# Reshaping a nanobody interface with a PIN domain protein

The starting design was a nanobody (VHH) of 116 residues, modelled against a PIN domain-containing protein from Pseudomonadota. All structures and binding effects described here were computed, and none should be taken as a laboratory result.

Target sequence: MKFNPSHAVVDADVARASGGSDHPISKSSREVLLGIKNCNIEVVFCPILLSEWKKHKSLFATQWLSSMVAKKKFRVIPSNAITTHEIEKAGLSEVDKGVALKDAHVVDIALSTGNFIASNDKTARSVFSNIANVSPLLQDLIWIVPSEDSEKLIAVFSEGGYTPKSWLIRAA

Starting nanobody: QVQLVESGGGLVQPGGRLRLSCAASGFTSDIDYVQWYRQSPGTERELVAAILDFPDILDYGDSVKGRFTISRDNAKTTVYLEMNSLKPEDTATYYCSAVGKYGTYWGRGTQVTVSS

Modelled complex:
Amino acid sequence: MKFNPSHAVVDADVARASGGSDHPISKSSREVLLGIKNCNIEVVFCPILLSEWKKHKSLFATQWLSSMVAKKKFRVIPSNAITTHEIEKAGLSEVDKGVALKDAHVVDIALSTGNFIASNDKTARSVFSNIANVSPLLQDLIWIVPSEDSEKLIAVFSEGGYTPKSWLIRAA
Amino acid sequence: QVQLVESGGGLVQPGGRLRLSCAASGFTSDIDYVQWYRQSPGTERELVAAILDFPDILDYGDSVKGRFTISRDNAKTTVYLEMNSLKPEDTATYYCSAVGKYGTYWGRGTQVTVSS
Repeated sequence: MKFNPSHAVVDADVARASGGSDHPISKSSREVLLGIKNCNIEVVFCPILLSEWKKHKSLFATQWLSSMVAKKKFRVIPSNAITTHEIEKAGLSEVDKGVALKDAHVVDIALSTGNFIASNDKTARSVFSNIANVSPLLQDLIWIVPSEDSEKLIAVFSEGGYTPKSWLIRAA
Repeated sequence: QVQLVESGGGLVQPGGRLRLSCAASGFTSDIDYVQWYRQSPGTERELVAAILDFPDILDYGDSVKGRFTISRDNAKTTVYLEMNSLKPEDTATYYCSAVGKYGTYWGRGTQVTVSS
């Protein structure tokens, strides 16, 4: 499957991690943001996610978001109840439900726009991978973890390669 | 529930000015992104101006840059559109919009008519 998303949902933990340090997590988080910008991908928010970004105001993420607005590659849409319904039906433990519900709004707006999520939250990713095994609605999510995927991410963004299988939520 | 009420529209001569207000009530604490749109009969809605508190950005449609100014009161419950040097092409119903948890909220609109 060729990697060519039109929209991206970026979790607030990526914006928080994108600060100015040379730490690998910070660098990979900035690289995801720069890749989204350079590929003219539209970043999508809901009110909750925008508030979370506002709370975690790194200078880099603020400047990046400002540039996306200026490029007209910024959109705010409502979340909905679709992901919450899928979480409730999935037969999860109460702990795993709590993990998934915390990020349901991120998944909602991804499902509405193009199934592309960037987040460093590996625990949430694992729970949503399990949900995708029983939910056709979530089966096509692409969820990258910048802190682990940065080398593949740079190559795929700059060269227009195929989506790595490990990025698919159902690949596990 | 968020309710948006526009006011300040009316009839004005070319070159005139108007100030539109969008008053928000209800659950408004999550509303940082507010937009003004306009629509003439038979056309799609057109973005006129947007205000985004984070990042601190003001955005304008190309046809209104330099003539219109969007602003927000300190309590962040009212958004204004100052409209100067009005032209017949500005004739439209003006709507304010905000994105909420369960949908996009739209006001009922306020009519602006620019004619001799």

Numbering runs sequentially along each chain, without an antibody scheme. The nanobody's CDR2 lay across a largely hydrophobic, helical surface, with Leu52, Phe54, Pro55 and Ile57 against the target and Asp59 in a salt bridge. Tyr33 in CDR1 and Val99 in CDR3 met a neighbouring target strand. Each round altered the template, the best design so far, and was compared with it.

## The CDR1 and CDR3 margins

Round 1 introduced D30V+G100D, and the modelled interface deteriorated. The binder's Asp30 in CDR1 had only grazed target Pro47, and its Gly100 in CDR3 had grazed target Pro47 and Pro78. The variant could not be placed reliably, and neither change can be blamed individually.

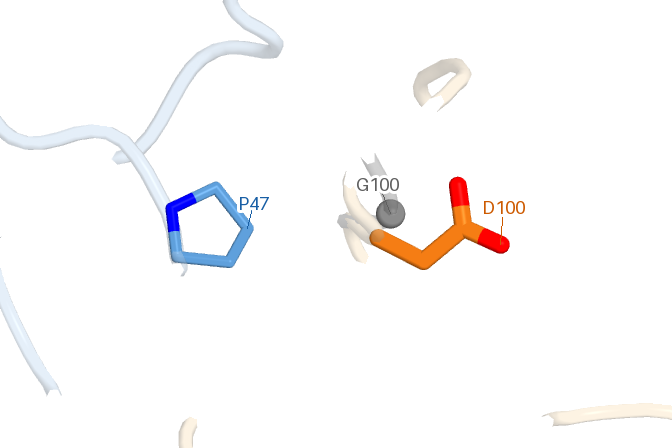
G100D beside target Pro47, with the old side chain in gray, the new one in orange and target residues in blue. These views use one predicted model apiece and draw its polar contacts as dashes; the text counts only contacts that most of the models share.

## CDR2 and its neighbours

With L52F in round 2, predicted affinity decreased. The binder's Leu52 had rested against target Leu50 and Phe74, whereas the phenylalanine variant had no dependable pose. The ring preserved hydrophobicity but may have been too bulky for the space.

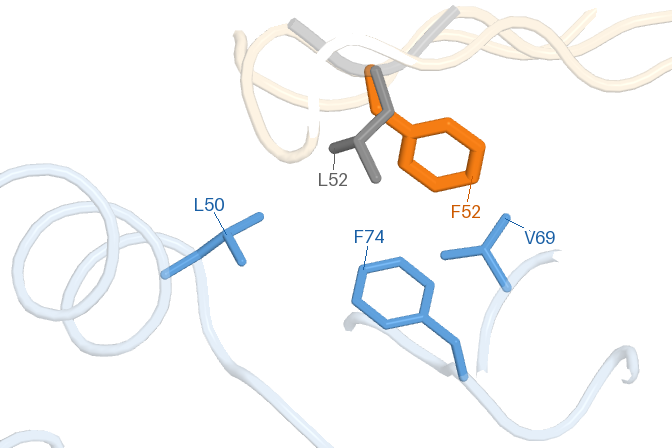
L52F with target Leu50, Val69 and Phe74.

Round 3 tried L52Y, which came out far behind in the prediction. Again, no trustworthy arrangement replaced the leucine's contacts. Tyrosine adds a hydroxyl to the ring, and burying that polar group among hydrophobic side chains probably compounded the poor fit.

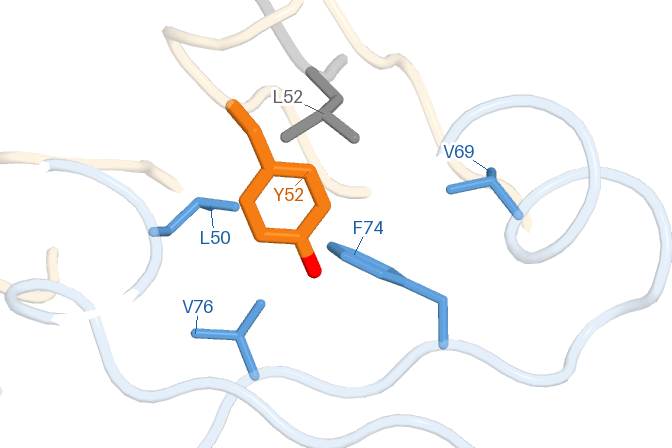
L52Y with target Leu50, Val69, Phe74 and Val76.

F54H followed in round 4, and the modelled interface deteriorated sharply. The binder's Phe54 had nestled against target Trp53, Lys54, Lys57 and Leu65; with histidine, the pose was uncertain. A smaller, more polar ring is presumably a poor partner for tryptophan, leucine and the hydrocarbon stems of lysines.

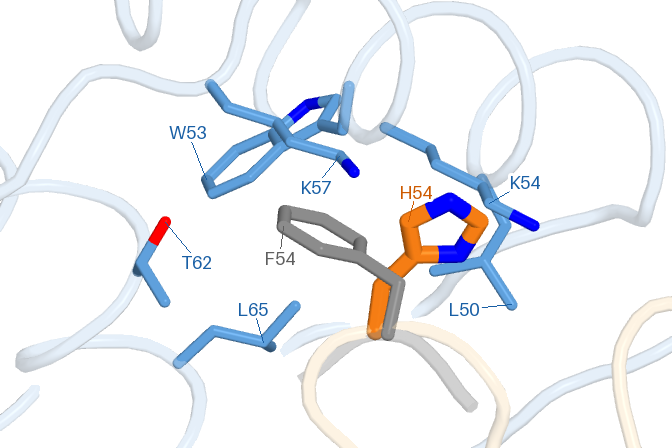
F54H, laid onto the template's pose, with target Trp53, Lys54, Lys57 and Leu65.

In round 5, D59W brought a large decrease in predicted affinity. The binder's Asp59 had formed a salt bridge with target Lys72, which a bulky, neutral tryptophan cannot reproduce. No convincing complex emerged, so either lost charge or added size could have been responsible.

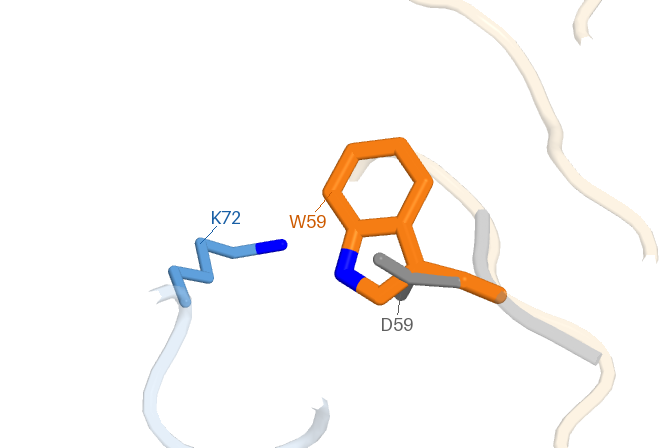
D59W, laid onto the template's pose, with target Lys72.

P55Y, in round 6, came out behind in the prediction. The binder's Pro55 had leaned on target Leu65, and the variant's placement was unreliable. Proline is compact and restricts the backbone, so tyrosine may have crowded the site or loosened the CDR2 turn.

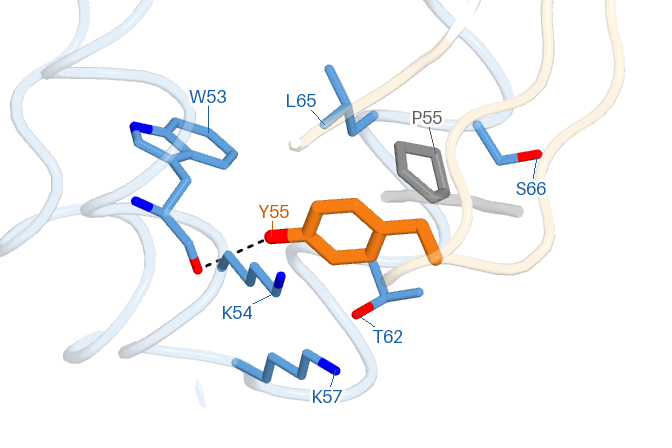
P55Y with target residues including Thr62, Leu65 and Ser66.

Round 7 combined Y33K+P55K, and the modelled interface deteriorated greatly. The binder's Tyr33 had lain against target Val76, and its Pro55 against target Leu65. The variant found no secure pose. Adding positive charge at hydrophobic contacts on a lysine-rich face was plausibly costly, though the two effects could not be separated.

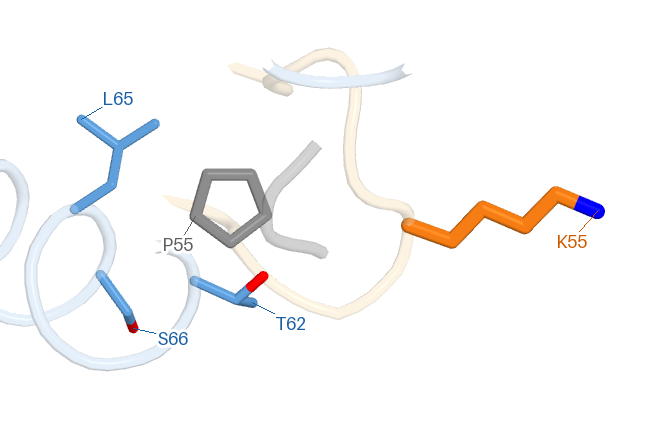
P55K, laid onto the template's pose, with target Thr62, Leu65 and Ser66.

With L52I in round 8, predicted affinity increased. Isoleucine kept the leucine's contacts with target Leu50 and Phe74 and also reached target Val69. Nearby, binder Asp32 settled against target Leu50, binder Asp53 gained a salt bridge with target Lys54, and binder Ile57 took over from Pro55 at target Leu65.

Isoleucine is the same size as leucine but branches closer to the backbone. Together with the aromatic variants, this suggested a site that favored a different shape over more bulk. The L52I design became the template.

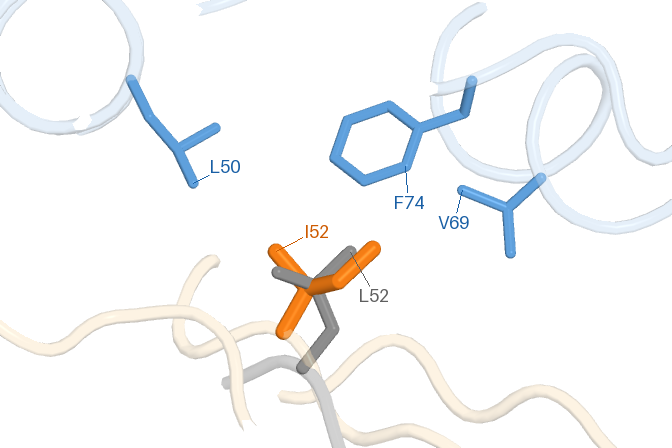
L52I with target Leu50, Val69 and Phe74.

Round 9 paired L58Q+G100L, which came out behind in the prediction. In CDR2, Gln58 lost the faint contact Leu58 had made with target Val69, while in CDR3, Leu100 only brushed target Pro47 and Pro78, as glycine had. Binder Pro55 gained contact with target Leu65 and Ser66, but binder Asp32 and Ile52 both left target Leu50, and Asp32 lost a salt bridge with target Lys54. Those losses apparently outweighed the gains, whichever change caused them.

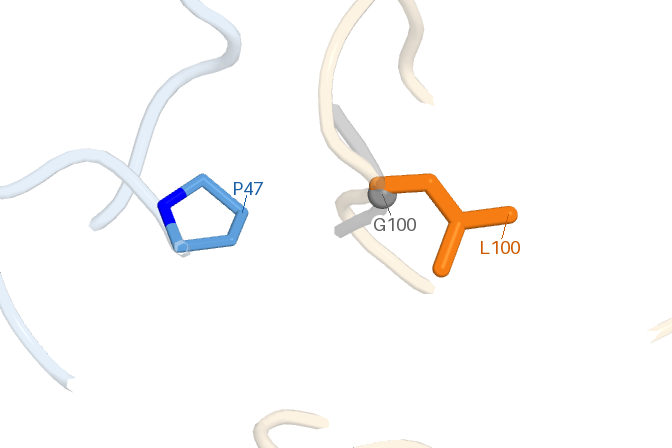
G100L with target Pro47.

D59N was tested in round 10, and predicted affinity decreased steeply. In the template, Asp59 touched target Val69 and paired with target Lys72; the asparagine variant could not be positioned with confidence. Asparagine keeps nearly the same shape while removing the charge, so this result, alongside D59W, pointed to the salt bridge as the important feature.

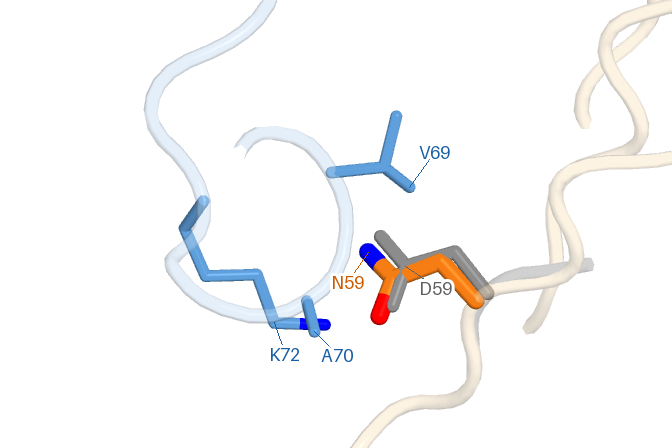
D59N, laid onto the template's pose, with target Val69, Ala70 and Lys72.

## CDR1 and CDR3 along the target's helix, strands and loop

Round 11 made Y33F, and the modelled interface deteriorated severely. The binder's Tyr33 had covered target Phe74 and Val76, while the variant lacked a credible pose. Only the hydroxyl had been removed, and it had no evident hydrogen bond to the target, so the contacts did not explain this result.

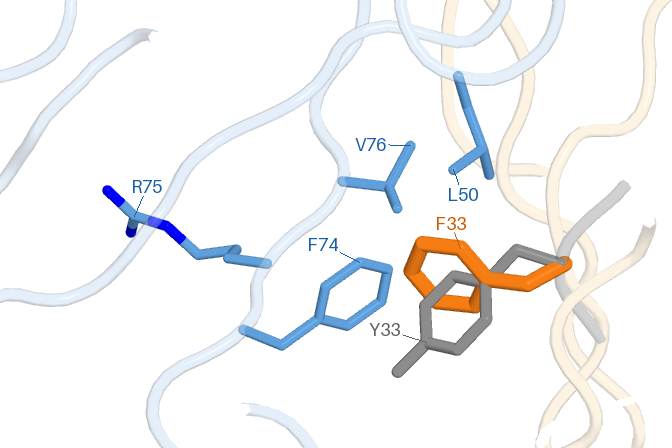
Y33F, laid onto the template's pose, with target Leu50, Phe74, Arg75 and Val76.

D32N+K101M, in round 12, came out ahead in the prediction. In CDR1, Asn32 gave up the aspartate's salt bridge with target Lys54 but stayed against target Leu50. It also packed against target Pro47 and formed hydrogen bonds to that residue's backbone and to target Ser51. An amide can donate a hydrogen bond to a backbone carbonyl, which a carboxylate cannot.

In CDR3, Met101 retained the lysine's contact with target Ile48 and its backbone-to-backbone hydrogen bond with target Ser79, though another hydrogen bond to that serine disappeared. This round alone could not apportion the credit, and both changes entered the template.

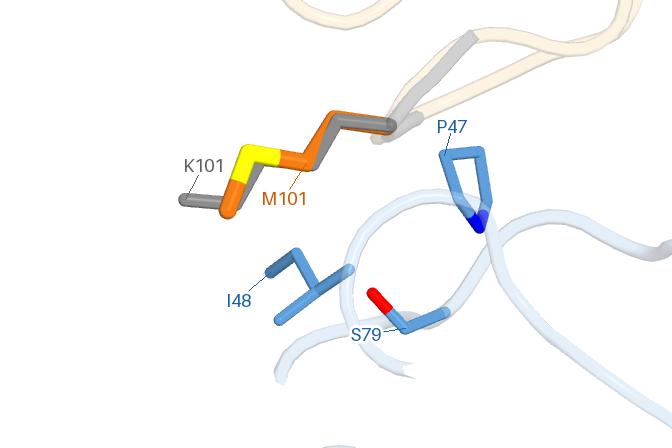
K101M with target Pro47, Ile48 and Ser79.

Round 13 introduced G103R, and the modelled interface improved. Like the glycine before it, this CDR3 arginine only skimmed target Pro78, and elsewhere binder Asp59 lost its packing against target Lys72. The contacts offered no explanation for the gain. Arg103 was carried into the template.

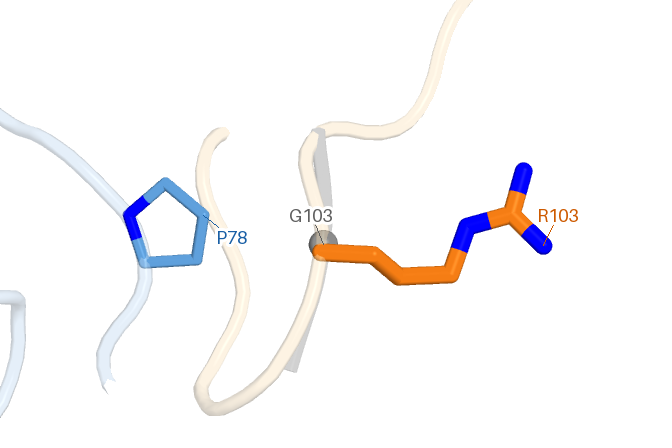
G103R with target Pro78.

With D30P in round 14, predicted affinity was essentially unchanged. The binder's Asp30 had no persistent contact in this template, and proline came only lightly against target Pro47 and Ser51. The position seemed too peripheral for this exchange to matter, and Asp30 stayed.

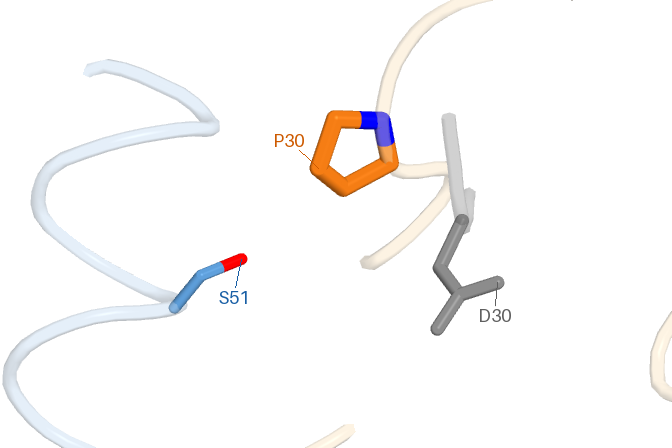
D30P with target Ser51.

N32I, in round 15, came out far behind in the prediction. Isoleucine touched target Leu50 and Ser51, but lost the asparagine's hydrogen bonds to target Ser51 and the Pro47 backbone, along with its packing on that proline. Hydrophobic contact apparently could not replace those polar interactions.

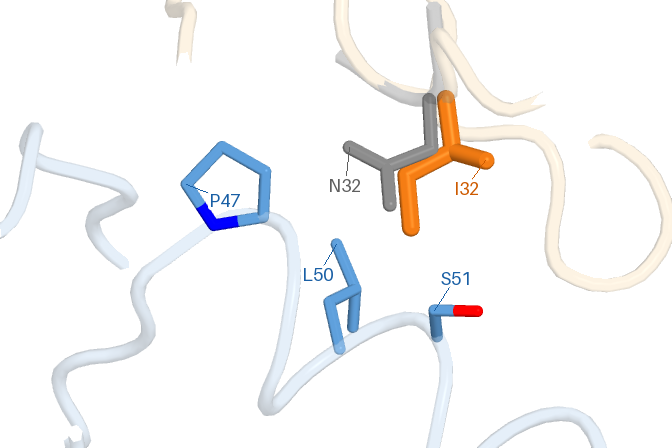
N32I with target Pro47, Leu50 and Ser51.

Round 16 applied N32D, and predicted affinity decreased. Aspartate regained its salt bridge with target Lys54 and stayed against target Leu50, but the hydrogen bonds to target Pro47 and Ser51 vanished. Binder Asp53 also stopped packing against target Lys54. This reversal isolated one change from round 12, showing that the model preferred the amide here even at the price of a salt bridge.

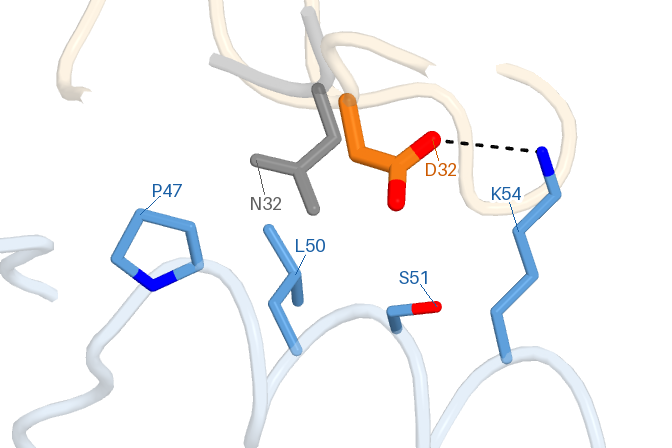
N32D with target Pro47, Leu50, Ser51 and Lys54.

In round 17, M101E came out about level in the prediction. Glutamate kept the methionine's contact with target Ile48 and its backbone pairing with target Ser79, and added a hydrogen bond to the Ile48 backbone. Lysine had made the first two contacts as well, suggesting that varied long side chains could supply them. The template retained Met101.

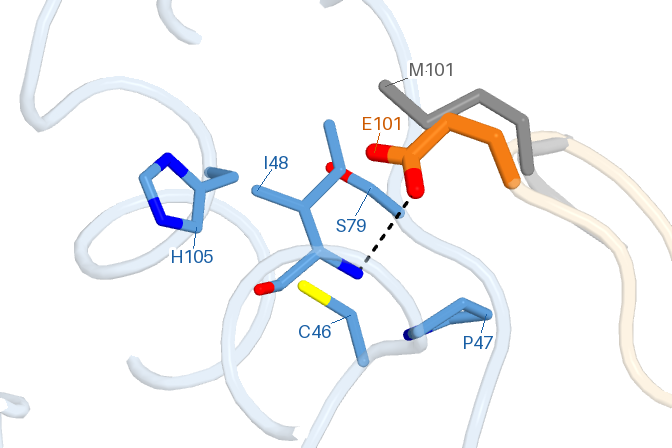
M101E with target residues including Pro47, Ile48 and Ser79.

## The CDR2 turn

Round 18 combined P55A+I57M, and the modelled interface deteriorated substantially. In the template, Pro55 rested on target Lys57, while Ile57 spanned target Leu65, Ser66 and Val69. The variant's pose was unresolved. Both replacements are more flexible and may have unsettled the loop, but neither was tested alone.

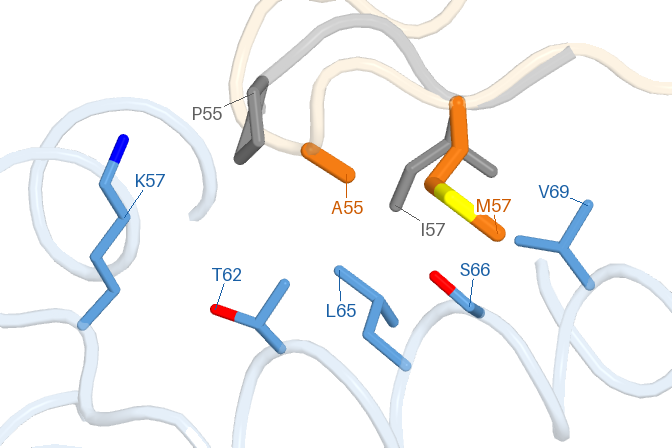
P55A+I57M, laid onto the template's pose, with target Lys57, Thr62, Leu65, Ser66 and Val69.

## The interface as a whole

The best design was the template from round 13, carrying D32N+L52I+K101M+G103R. It came out far ahead of the starting nanobody in the prediction, with a confidently modelled interface.

Its sequence: QVQLVESGGGLVQPGGRLRLSCAASGFTSDINYVQWYRQSPGTERELVAAIIDFPDILDYGDSVKGRFTISRDNAKTTVYLEMNSLKPEDTATYYCSAVGMYRTYWGRGTQVTVSS

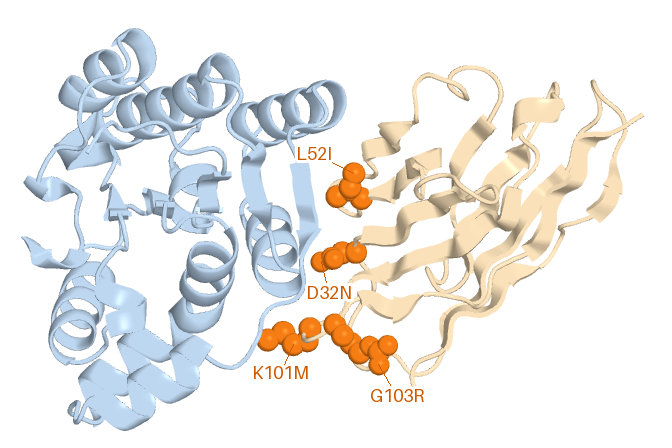
The whole final complex, with the target in pale blue, the binder in pale orange and side chains that differ from the start as orange spheres.

The predictions favored a closely fitted, hydrophobic CDR2. Binder position 52 suited isoleucine against target Leu50, Val69 and Phe74, and position 54 suited phenylalanine among target Trp53, Lys54, Lys57, Thr62 and Leu65. Binder Pro55 and Ile57 were best left in place, although the evidence for Ile57 came only from a paired change.

Around that core, the model favored negative charge at binder position 59 facing target Lys72, an amide at 32 for target Ser51 and the Pro47 backbone, and tyrosine at 33 over target Phe74 and Val76. Binder Asp53 paired with target Lys54 and Val99 lay along target Val76 to Pro78, but neither was varied. Binder positions 30 and 101 allowed some latitude, and arginine was preferred at 103 for reasons that remained unclear.

The changes the predictions argued against were aromatic bulk at binder positions 52 and 55, histidine at 54, loss of the charge at 59, removal of the hydroxyl at 33, and a hydrophobic or acidic replacement for Asn32.